# Mutating a nanobody against a Bifidobacterium single-stranded DNA-binding protein

The target was single-stranded DNA-binding protein from Bifidobacterium.

Target sequence: MSINEIKTTVFGFMGTQPARLGQPGTTPVCSFRLGSTPAYYDAAAGVWKRKSTTWLTVKAFRTLAVNALACLHKGDPVMVTGSLVTEEWTSDGQPHSSLVLVADGIGHDLARGQDTFTRIRSGTAPIDEGAAGADPWTTPLTSSPSETAPASSVPSAAERTPVGTSNAG

Starting nanobody, numbered sequentially along the chain: EVQLVESGGGLVQPGGSLRLSCAASGFNLRYNLISWVRQAPGKGLEWVATILEYLNDIDYVDSVKGRFTISRDNAKKSLYLQMNSLRAEDTAVYYCAKNDDFEPGEFSRGQGTLVTVSS

Co-folded model of the target and the binder:
Amino acid sequence: MSINEIKTTVFGFMGTQPARLGQPGTTPVCSFRLGSTPAYYDAAAGVWKRKSTTWLTVKAFRTLAVNALACLHKGDPVMVTGSLVTEEWTSDGQPHSSLVLVADGIGHDLARGQDTFTRIRSGTAPIDEGAAGADPWTTPLTSSPSETAPASSVPSAAERTPVGTSNAG
Amino acid sequence: EVQLVESGGGLVQPGGSLRLSCAASGFNLRYNLISWVRQAPGKGLEWVATILEYLNDIDYVDSVKGRFTISRDNAKKSLYLQMNSLRAEDTAVYYCAKNDDFEPGEFSRGQGTLVTVSS
């Protein structure tokens, strides 16, 4: 276990498209630039004022990386929580360092817009095929929804949902 | 600036073994994927194995599972690829590679080390 870990949450915007690192079949890793511009209300002037933008590299791993690649885009307003670490190295006698935010969670900043959530199922975890809208960790219901085969009701999707609980458990 | 230096290649008979080394500098190893890739004569690059120290995750291409083992030496910032039960189709130049953080498909590599498996 580590000590003196710097846990933080950063609100900002995606400065780059998220990038998949490594080959298919290896541990998913995603990286992108996050820009955060603090601002405050100056009551005497009656306006909002901005400070300089802080830029961080964000790295996400495993399932979080896969989901970030699928739903985040350059320019998106996001919040990222995780551990702030320094990567250090030496090159040609010159020391270098950079700050990296190792993400534990990422989400769209809903103060800046709206989002639609799509529940994602692991390819190796068949129980995640629960009905659309079903919460697989709160309900061990075994009833099967029916017939509207799940895929056929996705168009736009027919929101719907399905019998995920019958198969996902 | 990123430097990756491969070594340990040579000529070996089928069924033999070799141990490749990769000395990495110019970047921090812990949060970066480091891979072994290879290029057979006249062919494209093939991914072989990857290690991510932060999670202790190691992955291999199916054709080398059970025969190749990736490992590291923390004191030397070096990685190794132990290759056992070598076959003629393992003949290639082997590279140690680091992915670019922002350009998919881009990577830095060294000059490579030649492995020749023949009788």

Every structure and binding outcome here was computed, and nothing was measured.

## D101E

The first mutant was D101E, and predicted binding held steady against the template (the best design so far, here the starting nanobody). In the binder's CDR3, D101 had formed a salt bridge with target K59 and a backbone hydrogen bond to target S31. The longer glutamate kept the bridge, lost the S31 bond and sat near the like charge of target E87. These changes apparently mattered little, and the template kept D101.

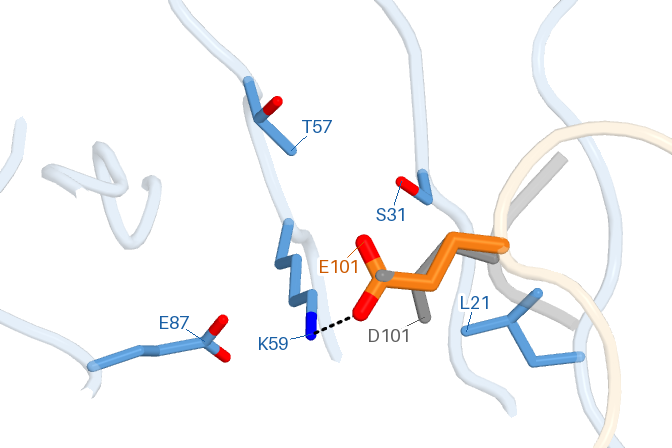
D101E beside target S31, K59 and E87, with the old side chain in gray, the new one in orange and target residues in blue. In every panel, a dashed line is a polar contact in that particular model; the text goes by what most predictions agree on, which may be fewer bonds.

## L52Y

With L52Y, modelled binding deteriorated sharply versus the template. In CDR2, L52 had rested against target T27 and F61. The mutant could not be placed reliably on the target, so its contacts were unknown, but a tyrosine ring may have been too bulky for that space. Leucine stayed.

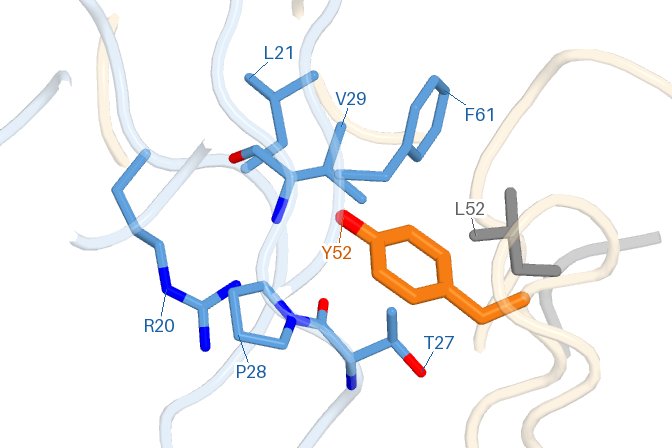
L52Y laid onto the earlier design's pose, near target T27, V29 and F61.

## N99E/D100N/D101T

For N99E/D100N/D101T, expected binding was much stronger than the template's. Within CDR3, E99 preserved the packing on target L21 and the hydrogen bond to the backbone of target G22, and added a salt bridge to target R160. Position 100 remained peripheral. T101 kept the backbone bond to target S31 and traded its salt bridge for hydrogen bonds and packing with both target K59 and E87. A neutral hydroxyl plausibly suited these oppositely charged neighbours better than an acid did.

The binder also shifted. Its V2 reached target W89 and T90, and its L55 gained a backbone bond to target R62, while its F102 left target F32 and R33. This mutant alone could not apportion the credit, and all three mutations went into the new template.

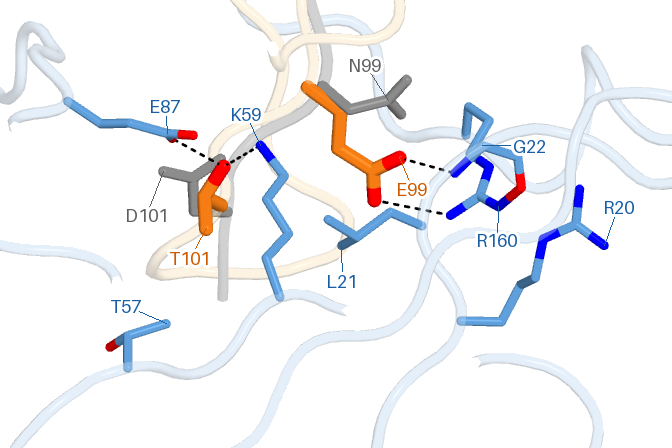
D101T and N99E with target L21, G22, K59, E87 and R160, the old binder laid onto the new pose.

## Y54V/D59Y/N100F

With Y54V/D59Y/N100F, the binder was expected to bind far less tightly. In CDR2, Y54 had covered target F61 and V102, whereas the smaller valine reached only F61. Y59 retained the aspartate's contacts with target T26 and T27 and added a hydrogen bond to T27, while F100 in CDR3 merely grazed target L21.

The pose moved, taking binder V2 off target W89 and T90 and binder W47 off target T26. Lost packing may have outweighed the added bond, though no mutation was isolated. None was kept.

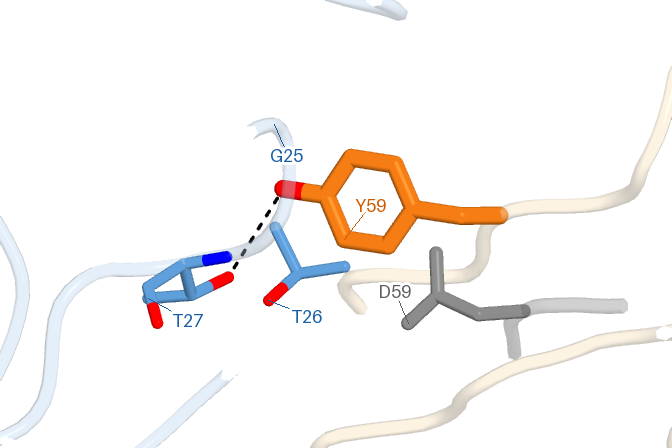
D59Y beside target G25, T26 and T27.

## Y54I/D59N/F102R

The predicted affinity of Y54I/D59N/F102R came out far behind the template's, with no dependable binding geometry. In CDR3, F102 had nestled among target T57, E87, W89, S98 and V100, where a flexible, charged arginine might be a poor substitute for a ring. However, the mutations also put at risk Y54's packing on target F61 and V102 and D59's hold on target T26 and T27. The template was unchanged.

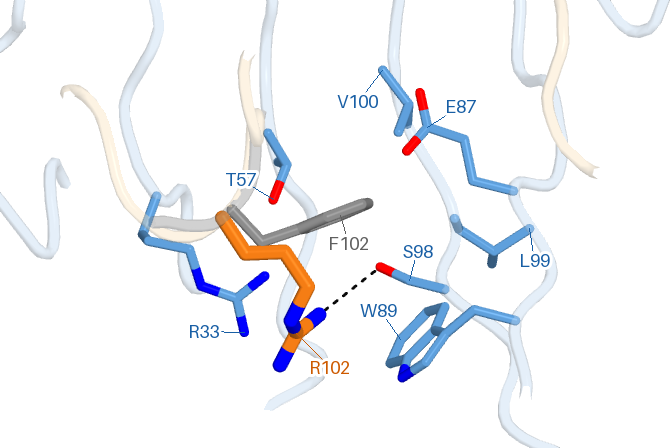
F102R among target T57, E87, W89, S98 and V100.

## T101N

The short version for T101N was a prediction of worse binding. Asparagine retained the backbone bond to target S31 but gave up threonine's hydrogen bonds and packing with target K59 and E87. The binder shifted, regaining some starting contacts through its E1 and N28 while losing those of its V2. Being neutral and polar was apparently not enough, and threonine's compact, branched shape may have mattered too. T101 stayed.

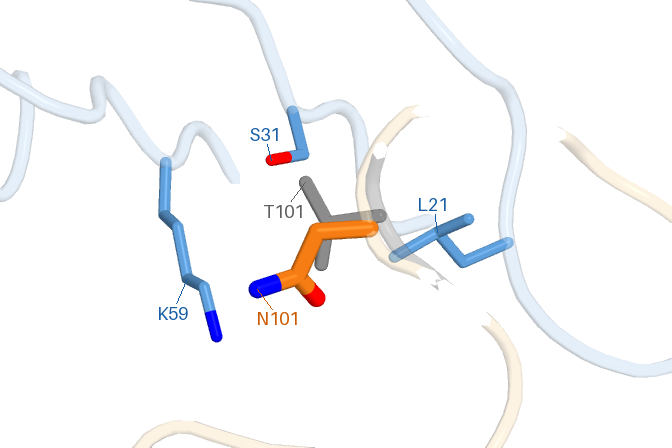
T101N near target L21, S31 and K59, the old binder laid onto the new pose.

## N100T/T101N/F102G

Next came N100T/T101N/F102G, and modelled binding dropped steeply. No trustworthy pose emerged. N100 had only brushed the target, but T101 had engaged target K59 and E87, and glycine removed the whole F102 ring from the patch around target W89. Disturbing those neighbouring CDR3 contacts seemed the likeliest cause, and the mutant was discarded.

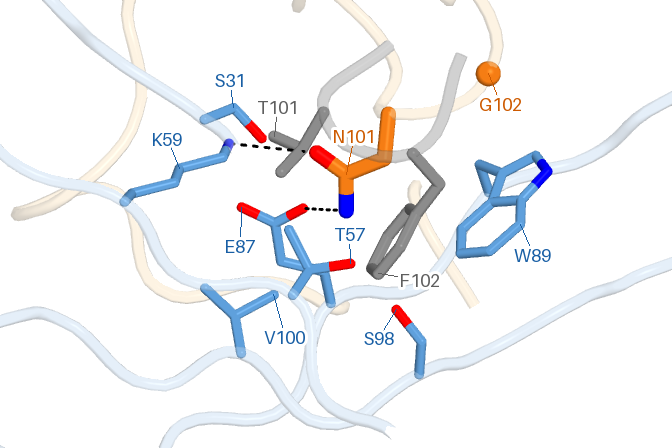
T101N and F102G with target K59, E87, W89 and V100.

## F102G

With F102G alone, predicted binding deteriorated greatly versus the template. Glycine made no lasting contact where phenylalanine had spanned target T57, E87, W89, S98 and V100. In the shifted pose, binder T101 picked up target T57 but lost its backbone bond to target S31, and binder T50 left target T26. The ring probably anchored the loop, and glycine's flexibility may have added to the cost of removing it. F102 was retained.

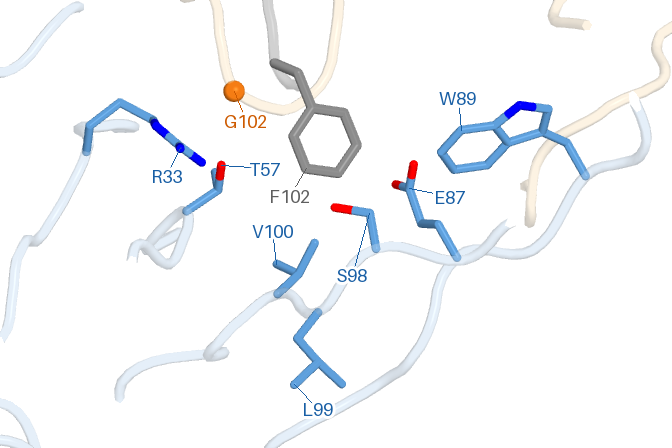
F102G among target T57, E87, W89, S98 and V100.

## K98Y

For K98Y, expected binding was stronger than the template's. At the start of CDR3, K98 had made only glancing contact with target E88, whereas tyrosine settled against target W89. Aromatic packing on the broad tryptophan ring plausibly more than paid for the loss of a hydrogen bond between binder N32 and target K59. K98Y joined N99E/D100N/D101T in the template.

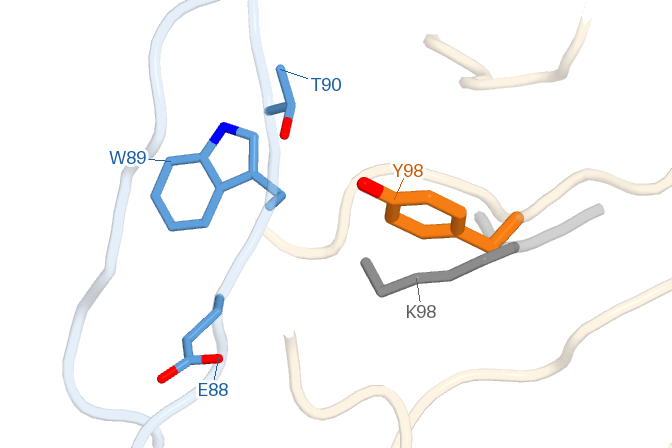
K98Y beside target E88, W89 and T90.

## Y31W/T50L/Y98L

With Y31W/T50L/Y98L, the binder was expected to bind much less tightly, and its placement was uncertain. In CDR1, Y31 had lain against target V85 and V102 and made a backbone bond to target K59. In CDR2, T50 had touched target T26. Enlarging both may have crowded the interface, while Y98L removed the aromatic partner of target W89. These effects could not be separated, and the template stood.

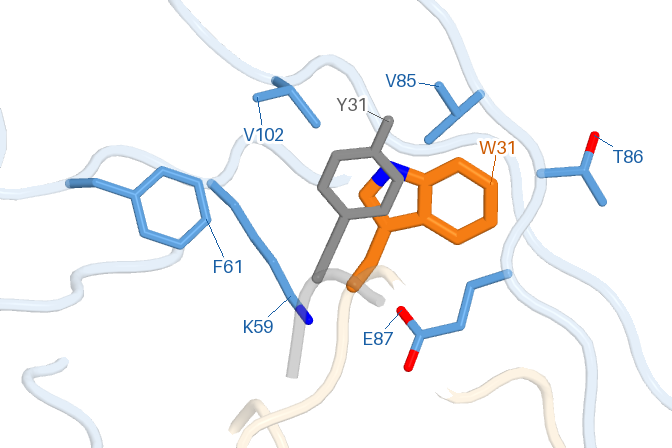
Y31W near target K59, V85, E87 and V102.

## Y54M/D57Y/D59T

Set against the template, the computed affinity of Y54M/D57Y/D59T came out far behind. All three mutations fell in CDR2. D57 had made a salt bridge with target R62, which tyrosine could not reproduce, as well as a hydrogen bond to target T27. Binder Y54 had covered target F61 and V102, and binder D59 had held target T26 and T27. Without a credible pose, the damage could not be assigned to any one change, and none was carried forward.

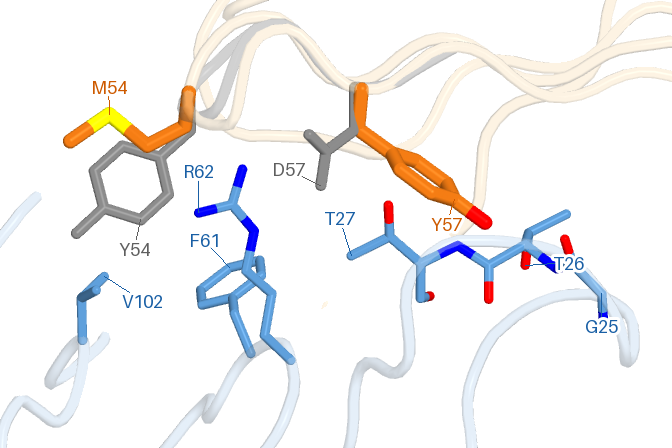
D57Y and Y54M laid onto the earlier design's pose, near target T27, F61, R62 and V102.

## D57S/T101N/F102S

In short, D57S/T101N/F102S was predicted to bind much worse. S57 still contacted target T27 but lost the salt bridge to target R62, and S102 only skimmed target R33 and T57. The pose shifted, separating binder T50 and L52 from target T26 and T27.

This time N101 did hydrogen-bond to target K59 and E87, although it lacked threonine's packing on E87. Asparagine could therefore make those bonds in some settings, but they did not rescue this mutant, which was set aside.

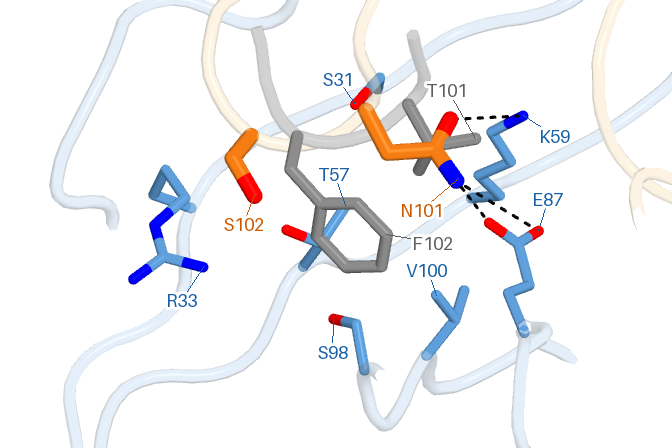
T101N and F102S with target R33, T57, K59 and E87.

## F102S

When F102S was tried alone, modelled binding dropped. Serine replaced the ring's broad packing with a hydrogen bond to target T57, and binder T101 exchanged packing on target E87 for T57. The penalty was milder than glycine's had been on the previous template, perhaps because serine kept a contact and loosened the backbone less. It was also milder than the preceding triple mutant's, suggesting an added cost there from D57S, T101N or both. F102 stayed.

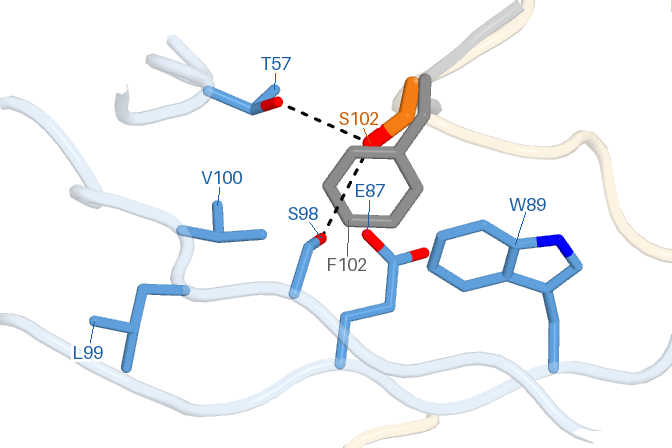
F102S among target T57, E87, W89 and V100.

## N32W/L55W/Y98S

With N32W/L55W/Y98S, predicted binding deteriorated severely, and no reliable complex was obtained. In CDR1, N32 had hydrogen-bonded to target E87. In CDR2, L55 had leaned on target F61 and R62, with a backbone bond to the latter. Tryptophan may have been too large at either site, and serine at 98 offered little surface for target W89. The template was kept.

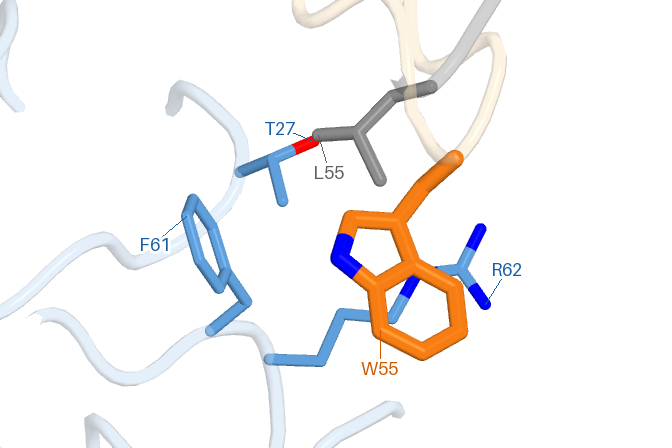
L55W beside target T27, F61 and R62.

## T101D

For T101D, expected binding was far weaker than the template's. Restoring the original aspartate brought back the salt bridge to target K59, but placed a negative charge near target E87 and lost the hydrogen bonds to target E87 and S31. Binder F102 also came away from target E87 and V100. This reversion suggested that D101T had contributed substantially to the earlier gain, and that a salt bridge can be a poor bargain beside a like charge. T101 stayed.

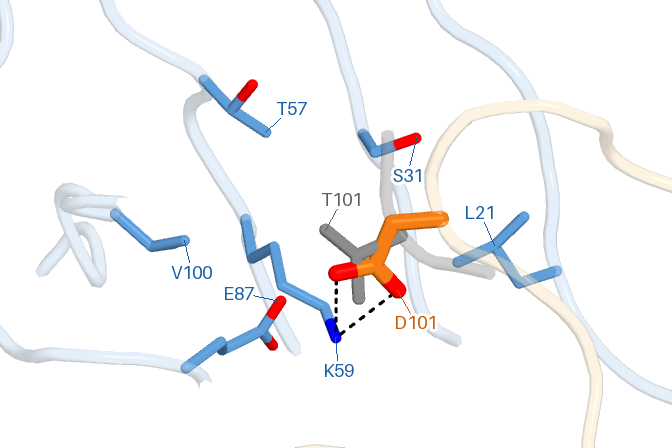
T101D with target S31, K59, E87 and V100.

## The resulting design

The best design overall was K98Y/N99E/D100N/D101T: EVQLVESGGGLVQPGGSLRLSCAASGFNLRYNLISWVRQAPGKGLEWVATILEYLNDIDYVDSVKGRFTISRDNAKKSLYLQMNSLRAEDTAVYYCAYENTFEPGEFSRGQGTLVTVSS

It was predicted to bind far better than the starting nanobody, with moderate confidence in the modelled interface. The salt bridge seen earlier between binder E99 and target R160 was not among its contacts.

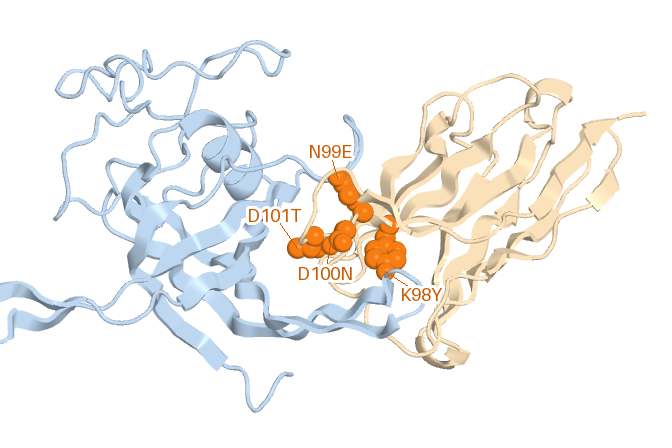
The whole final complex, with the target in pale blue, the binder in pale orange and side chains that differ from the start as orange spheres.

## What this target wanted from a binder

The clearest preferences lay in CDR3. The predictions favored an aromatic ring at binder position 98 against target W89, threonine at 101 between target K59 and E87, and phenylalanine at 102 across the strand surface around target T57, W89 and V100. Binder E99, against target L21 and G22, and the peripheral N100 were never tested alone.

In CDR2, the predictions favored leucine over tyrosine at 52, against target T27 and F61. They also supported keeping the binder's aromatic Y31 and Y54, compact N32 and T50, aliphatic L55 and acidic D57 and D59, though only through combined mutations.

The changes to avoid, by these predictions, were shrinking F102, replacing T101 with aspartate or asparagine, adding bulk at 52, and swapping several established contact residues at once.